Interface mutations in a minibinder directed at a halobacterial DUF488 protein

The target was a DUF488 domain-containing protein from Halobacteria, modelled with this sequence: MASDCPLHETHVTAIQRGLTGLPDGTTFVGAVRRPSRGVLSAVDENHPALAPPATVLDEFERRCEEFKMRGMCAEGAHNAAWEAEGVDGRYRAYVDGESEAQAAVTRLVERLRAGEELAVVCSAETARLRSHRTVLREILSDRL

The starting design was a 66-residue minibinder: SLSEEEIRELVLRRLDELGVRNLTDEQLEEAYHHFGLAYIENLPPDKMKAEVDPDGALRFKFPKRQ

Backbone model:
């Protein structure tokens, strides 16, 4: 049996450059609460409920700016702030506890089971930046 | 040029045209962000759609490129 899992992930830079390597007909599904212009122009659809809560994002962004003010580069500050605010754990708790997030997850699982090829896109513009995509992919994969 | 208030009025009108109702305050801010950014950045905002599924999840769809 072919091991062609329909669940993929990519990022905005790869989409913009045409370098995703994903199957033709793959739908780019954003999971971003406050998408940038780059995200809006790159994805076919966006589901804010698949992103961390606004409060978690606000605290993360504040921590990231604090690290940059202390002299960290943008990538280092981003990843350190993600770790420091415990975003992965808070995101998992959010998805487990919120009906809108559960509905969005269920809908994507149904589409994946029906054979749609979906690529999840988060706010992280490159693979080097941490995002909730790791936890989201685990959640979706566990339910496939 | 459009003011922030004018953009918010355009977004409210667009949501009404799409039949999108009963949004939470957070969902309404998400709609302001998505449609507002589309208006400001000259993305085709009249082709962007918003939908709420029966379980209350808000999502946005964009026109496909050719």
């Amino acid at each position: 049996m072919a091991s062609d899992c329909p669940l993929h992930e990519t990022h905005v830079t790869a989409i913009q450059r045409g370098l995703t390597g994903l199957p033709d007909g793959t739908t780019f599904v954003g999971a971003v609460r406050r998408p940038s212009r780059g995200v809006l122009s790159a994805v076919d659809e966006n589901h804010p409920a698949l992103a961390p809560p606004a409060t978690v994002l606000d605290e993360f962004e504040r921590r990231c700016e604090e690290f940059k003010m202390r002299g960290m580069c943008a990538e280092g500050a981003h990843n350190a702030a993600w770790e420091a605010e415990g975003v992965d754990g808070r995101y998992r708790a959010y998805v487990d506890g919120e009906s809108e997030a559960q509905a969005a997850v269920t809908r994507l699982v149904e589409r994946l089971r029906a054979g749609e090829e979906l690529a999840v896109v988060c706010s992280a513009e490159t693979a080097r930046l941490r995002s909730h995509r790791t936890v989201l992919r685990e959640i979706l994969s566990d339910r496939l | 040029s459009l003011s922030e208030e004018e953009i918010r009025e355009l977004v409210l009108r667009r949501l009404d045209e799409l039949g999108v109702r009963n949004l939470t305050d957070e969902q309404l801010e998400e709609a302001y962000h998505h449609f507002g950014l589309a208006y400001i950045e000259n993305l085709p905002p009249d082709k962007m759609k918003a939908e709420v599924d029966p379980d209350g999840a808000l999502r946005f769809k964009f026109p496909k490129r050719q």

The site on the target comprised a loop and helix running from Arg33 through Pro35 and Arg37 to Leu40, a strand edge and its flanking residues from Asp44 to Pro48, and a helix bearing Glu100, Ala103 and Ala104. The binder's second helix lay along the first of these, while its Phe60 and Phe62 made backbone hydrogen bonds with target Asn46 and Asp44, respectively. All structures and binding outcomes here were computed, not measured. Each mutant was built on and compared with the current lead, initially the starting design.

Glu30 to Asn with Arg59 to Ser was predicted to favor complex formation. Binder Glu30 had formed a salt bridge with target Arg33 but sat near the like charge of target Glu100. Asn30 hydrogen-bonded to target Arg34 and stayed against Pro48, while Ser59 kept the contact with target His47. Relief of charge repulsion may have helped, although neither mutation was tested alone. This mutant became the current lead.

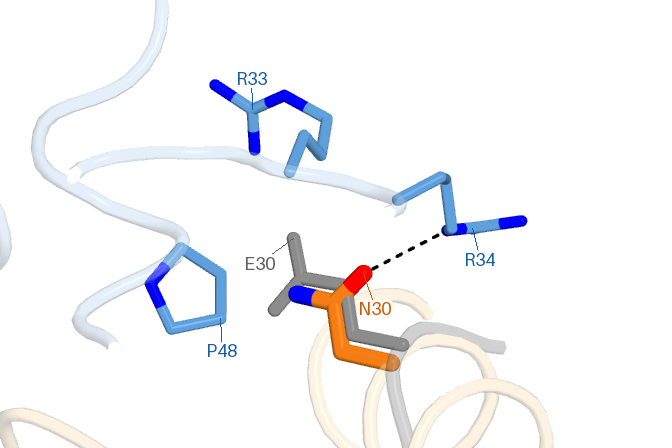
Binder Glu30 to Asn, with the old side chain gray, the new one orange, and target Arg33, Arg34 and Pro48 blue. These views use one predicted model apiece and draw its polar contacts as dashes; the description keeps to bonds found in a majority of the models.

The mutant combining His34 to Tyr, Glu41 to Leu and Ser59 to Asn was predicted to bind far less avidly than the current lead. Binder His34 had hydrogen-bonded to target Asn46, and Glu41 had paired with target Arg37. The mutant could not be placed reliably, so crowding by the larger tyrosine remained a conjecture.

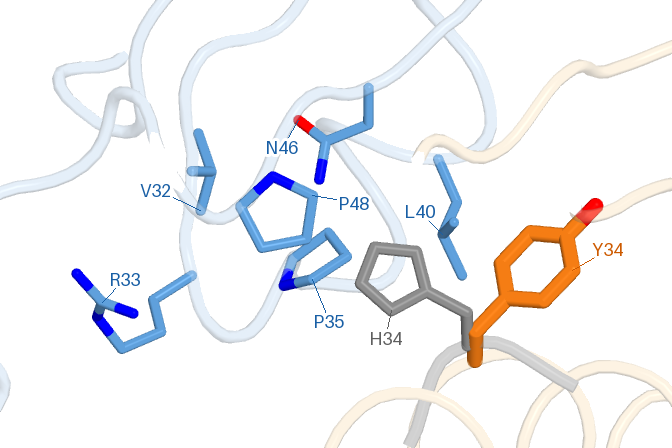
Binder His34 to Tyr, near target Pro35, Leu40, Asn46 and Pro48.

Introducing Leu37 to Ile, Leu58 to Asn and Arg65 to Lys greatly decreased predicted affinity. Ile37 still rested on target Arg37 and Leu40 but left Ser36. Asn58 lost the backbone hydrogen bond to target Glu100, and Lys65 lost the arginine's bonds to the target backbone at Leu40 and Ser41. A polar residue at position 58 may have unsettled the binder's strand.

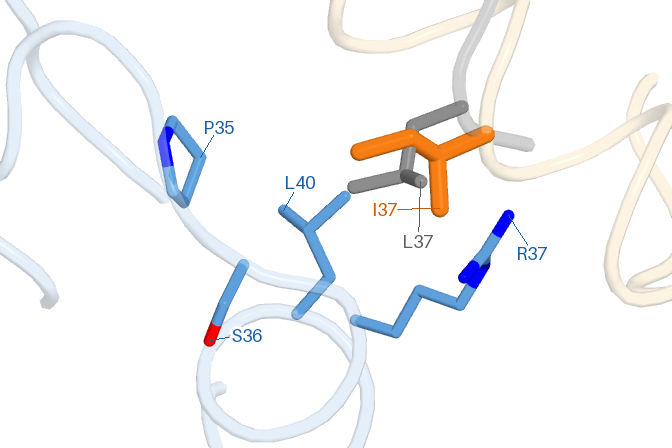
Binder Leu37 to Ile, beside target Ser36, Arg37 and Leu40.

With Glu41 to Lys and Phe60 to Met, the modelled grip on the target loosened sharply. Lys41 still touched target Arg37, but the reversed charge ended their salt bridge. Met60 retained the backbone bond to target Asn46 without the ring's packing against Pro48. Aromatic rings stack well on proline, so that loss plausibly contributed.

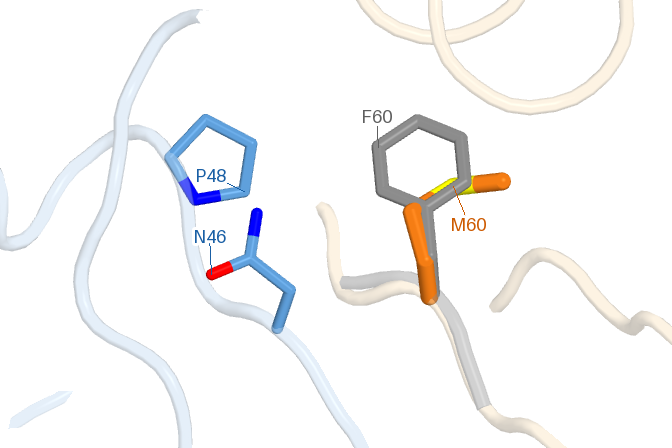
Binder Phe60 to Met, with target Asn46 and Pro48.

Gln27 to His, Val in place of His34, and Arg65 to Tyr were together predicted to disfavor complex formation. His27 preserved the interactions with target Glu100. Val34 stayed against target Pro35 but could not hydrogen-bond to Asn46, and Tyr65 made no lasting contact with the target. The cost could not be assigned to either loss individually.

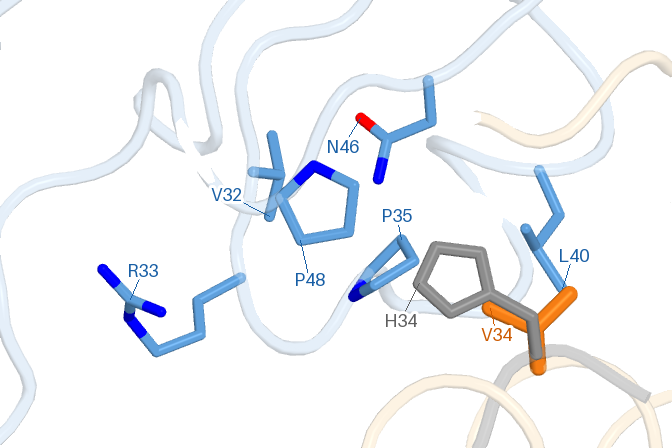
Binder His34 to Val, near target Pro35, Leu40 and Asn46.

The mutant carrying Glu41 to Gln, Ser59 to Val and Phe60 to Met was expected to bind less avidly than the current lead. Gln41 exchanged the salt bridge to target Arg37 for a backbone hydrogen bond, and Val59 reached target Glu45 as well as His47. Met60 again lacked the contact with target Pro48, suggesting that backbone pairing alone could not replace the ring.

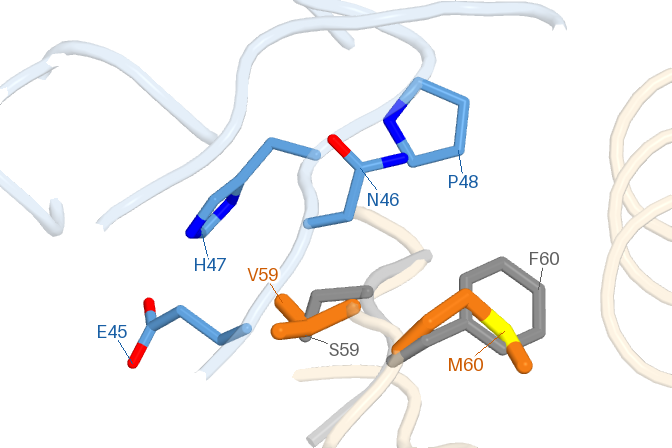
Binder Phe60 to Met and Ser59 to Val, along target Glu45 through Pro48.

Introducing Ala57 to Val and Phe62 to Met left predicted affinity about unchanged. Val57 added target Glu100 to its contacts with Ala103 and Ala104. Met62 kept the backbone bond to target Asp44 and extended its packing from Leu40 to Val43 and Asp44. Elsewhere, binder Asn30 lost its hydrogen bond to target Arg34. The added contacts brought no clear benefit, and the current lead was retained.

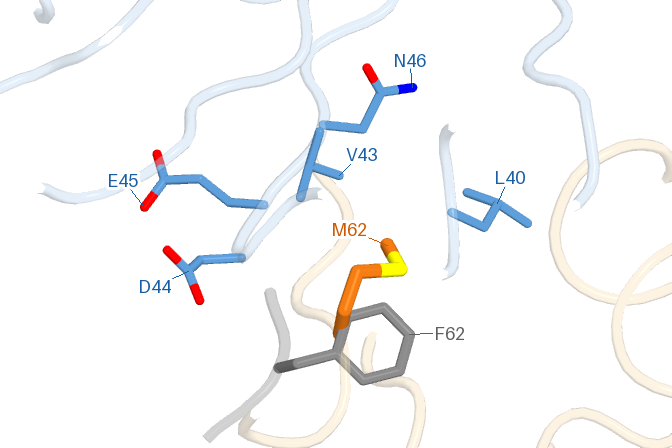
Binder Phe62 to Met, against target Leu40, Val43 and Asp44.

With Leu37 to Ala and Phe60 to Glu, the predicted grip loosened greatly. No dependable bound structure emerged. Alanine would remove most of the side chain that had covered target Leu40, and glutamate would put a charge where a ring had met target Pro48, so both mutations probably sacrificed nonpolar packing.

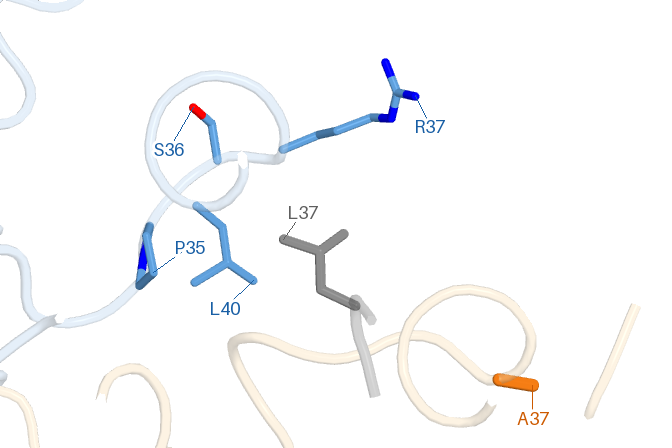
Binder Leu37 to Ala, overlaid on the earlier design's pose, with target Ser36, Arg37 and Leu40.

His34 to Arg, Leu37 to Phe and Phe60 to Arg were computed to strongly disfavor complex formation. The binder's position became uncertain, leaving no new contacts to interpret. The original residues had lain against target Pro35, Leu40 and Pro48, a nonpolar surface bordered by arginines that may have been ill suited to added bulk and positive charge.

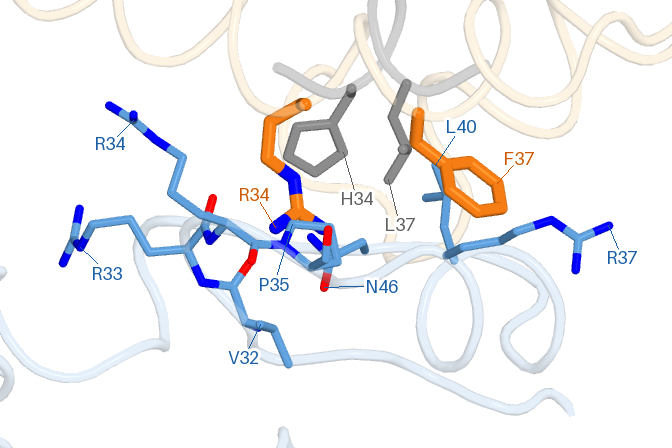
Binder His34 to Arg and Leu37 to Phe, overlaid on the earlier design's pose, near target Pro35, Arg37, Leu40 and Asn46.

The mutant with Asn30 to Gly, Ala57 to Asp and Phe62 to Tyr was predicted to bind much less avidly than the current lead. Gly30 lost target Pro48 and only grazed Arg34. Asp57 hydrogen-bonded to target His47 but brought its negative charge close to Glu100. Tyr62 packed broadly along the target strand, so repulsion and glycine's tendency to weaken helices seemed likelier causes.

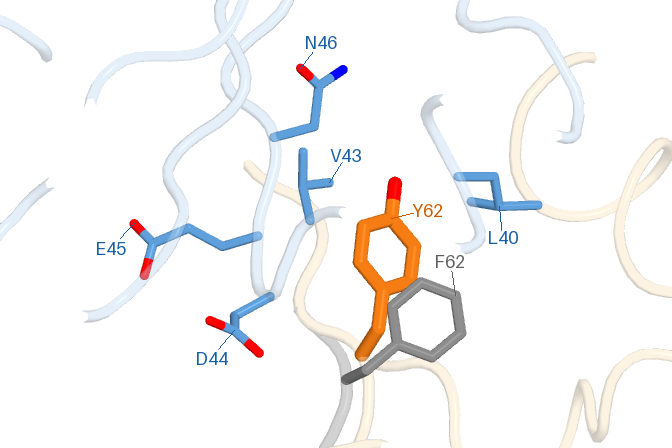
Binder Phe62 to Tyr, with target Leu40 and Val43 through Asn46.

Introducing His34 to Thr and Phe62 to Arg left computed affinity essentially unchanged, and neither was kept. Thr34 lost the hydrogen bond to target Asn46 and only brushed Pro35 and Leu40. Arg62 preserved the backbone pairing with target Asp44 and hydrogen-bonded to the Leu40 backbone. Either the histidine's bond was dispensable or the arginine compensated for it.

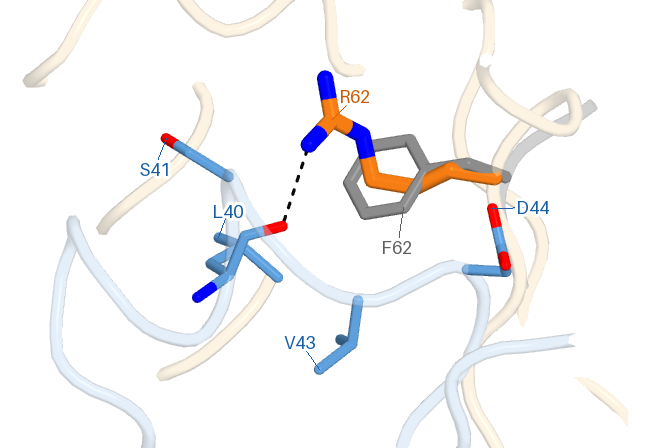
Binder Phe62 to Arg, near target Leu40, Ser41, Val43 and Asp44.

With His33 to Glu, Asp53 to Trp and Leu58 to Lys, the modelled grip weakened severely. Binder His33 had packed against target Arg34 and Pro35 and bonded to the latter's backbone, Leu58 had bonded through its backbone to target Glu100, and Asp53 had been peripheral. Without a reliable complex, the responsible mutation could not be identified.

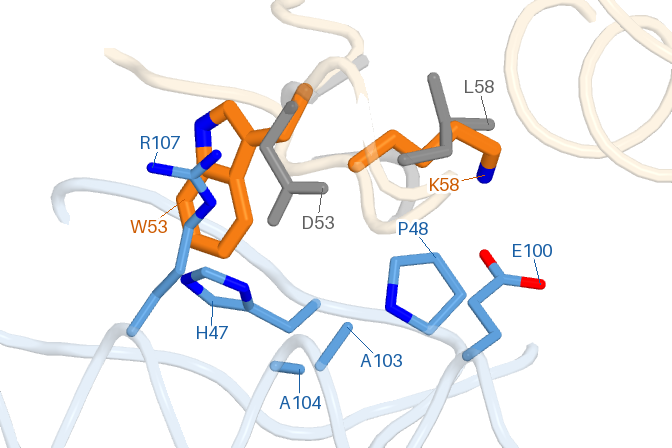
Binder Leu58 to Lys and Asp53 to Trp, with target Pro48, Glu100, Ala103 and Arg107.

Asn30 to Pro with Leu37 to Phe was predicted to strongly disfavor complex formation. Pro30 kept target Pro48 but lost the bond to Arg34, and Phe37 contacted target Arg37 and Leu40 but not Ser36. The salt bridge from binder Glu26 to target Arg33 also disappeared. Proline may have distorted the helix, or the bulky ring may have displaced it.

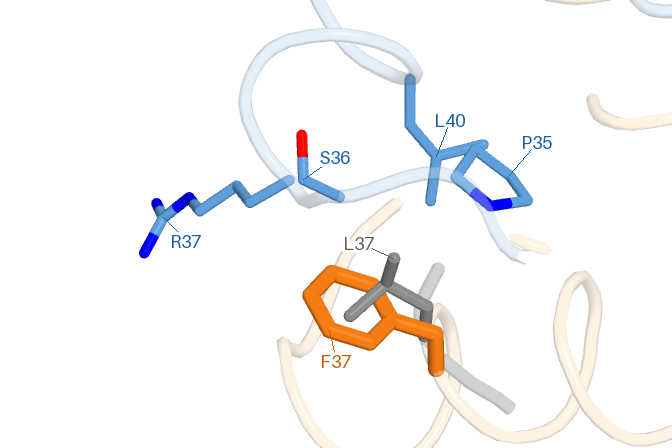
Binder Leu37 to Phe, beside target Ser36, Arg37 and Leu40.

The mutant pairing Met48 to Tyr with Phe60 to Gln was expected to bind far less avidly than the current lead, and it had no well-defined bound position. Binder Met48 had scarcely reached target Leu40. The result fitted the other replacements of Phe60, again pointing to its packing on target Pro48, although an effect of Tyr48 could not be excluded.

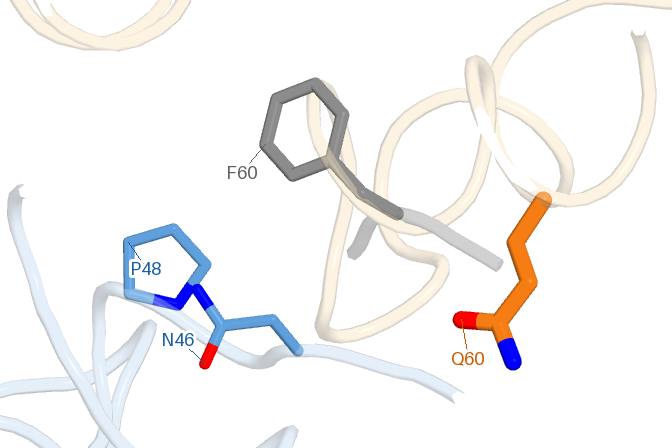
Binder Phe60 to Gln, overlaid on the earlier design's pose, with target Asn46 and Pro48.

Introducing Phe35 to Tyr, Leu37 to Val and Phe62 to Met increased predicted affinity, and this mutant became the current lead. Position 35 made no consistent target contact before or after. Val37 left target Ser36 but held Arg37 and Leu40, while Met62 spread across target Leu40, Val43 and Asp44. Target Arg37 gained a contact with binder Leu43, and its salt bridge with binder Glu41 gave way to a backbone hydrogen bond. Since Met62 had brought no gain alongside Val57, a closer fit around valine or an indirect effect of tyrosine may have contributed.

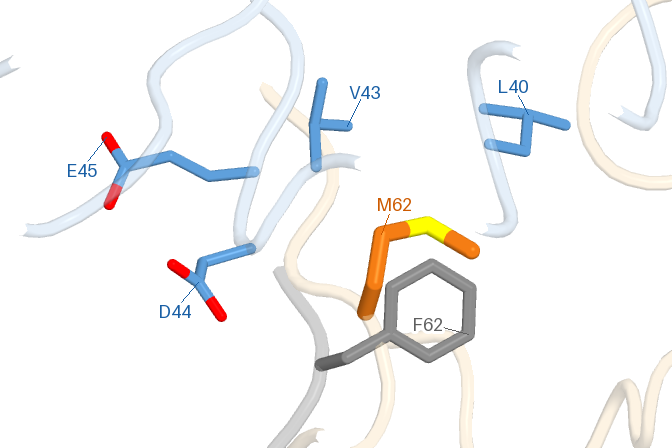
Binder Phe62 to Met, with target Leu40, Val43, Asp44 and Glu45.

With Ile40 to Asn and Ala57 to Val, the predicted grip neither tightened nor loosened appreciably. Binder position 40 had no steady partner on the target in either form. Val57 again added packing against target Glu100, apparently to little effect, and neither mutation was carried forward.

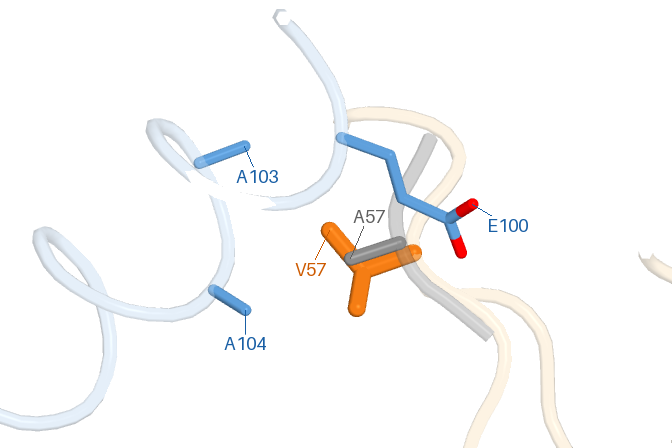
Binder Ala57 to Val, facing target Glu100, Ala103 and Ala104.

Leu58 to Ile, Ser59 to Ile and Met62 to Phe were predicted to disfavor complex formation. All three positions kept their target contacts, and Ile58 added Pro48, although binder Ala57 lost target Ala103. The contacts did not clearly explain the decline.

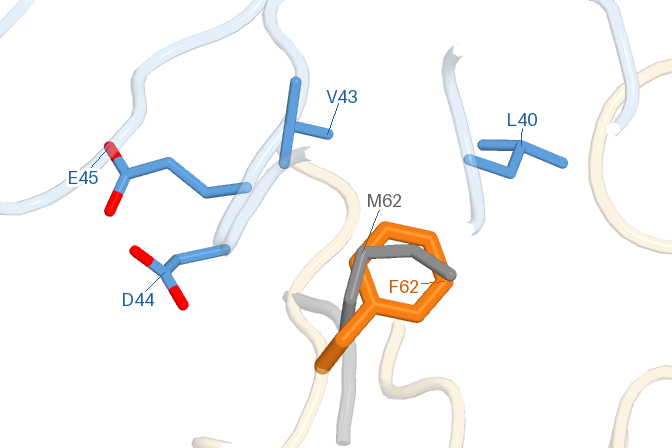
Binder Met62 to Phe, with target Leu40, Val43, Asp44 and Glu45.

The mutant with Tyr39 to Met and Ala57 to Val was predicted to bind about as well as the current lead, which was retained. Neither residue at binder position 39 engaged the target steadily, and Val57 once more reached target Glu100. Its repeated appearance in neutral mutants suggested that the target helix tolerated valine without rewarding it.

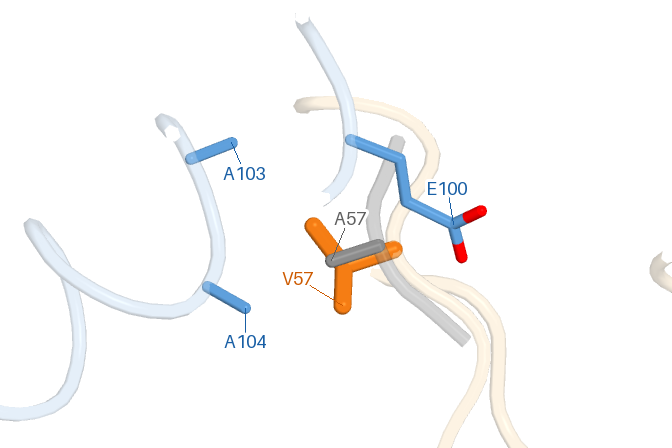
Binder Ala57 to Val, against target Glu100, Ala103 and Ala104.

The best design overall carried Glu30 to Asn, Phe35 to Tyr, Leu37 to Val, Arg59 to Ser and Phe62 to Met. It had a confidently modelled interface and was predicted to bind far better than the starting design.

Its sequence was: SLSEEEIRELVLRRLDELGVRNLTDEQLENAYHHYGVAYIENLPPDKMKAEVDPDGALSFKMPKRQ

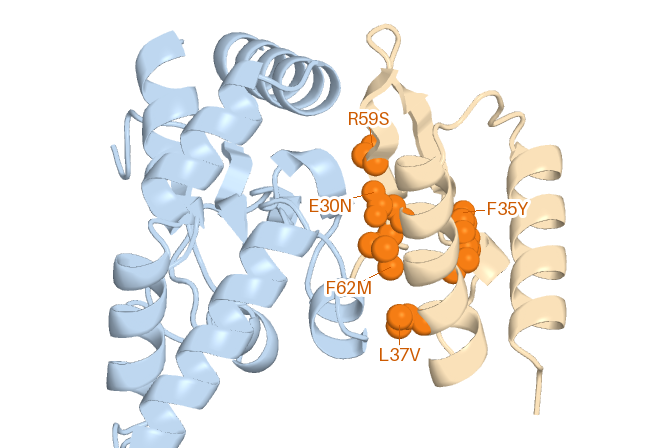
The whole final complex, with the target pale blue, the binder pale orange and the side chains that differ from the start as orange spheres.

Because mutations always came in groups, preferences at single positions remained inferences. The predictions favored backbone pairing from binder positions 60 and 62 to target Asn46 and Asp44, with phenylalanine at 60 against target Pro48; every mutant lacking that ring fared worse. They also favored leucine at 58, serine at 59 and a small nonpolar residue at 57 facing target Ala103 and Ala104. Position 62 was more permissive: methionine packed on target Leu40 and Val43, while phenylalanine and arginine also appeared compatible.

On the binder's helix, the predictions favored neutral asparagine at 30, histidine at 33 against target Pro35, histidine or possibly threonine at 34, and valine or leucine at 37 against target Arg37 and Leu40. Binder Glu26, Gln27 and Glu41 remained as polar partners for target Arg33, Glu100 and Arg37, respectively. The features to avoid, as modelled, were negative charge near target Glu100, glycine or proline at binder position 30, bulkier residues at 34 and 37, and polar or charged replacements at 58 and 60.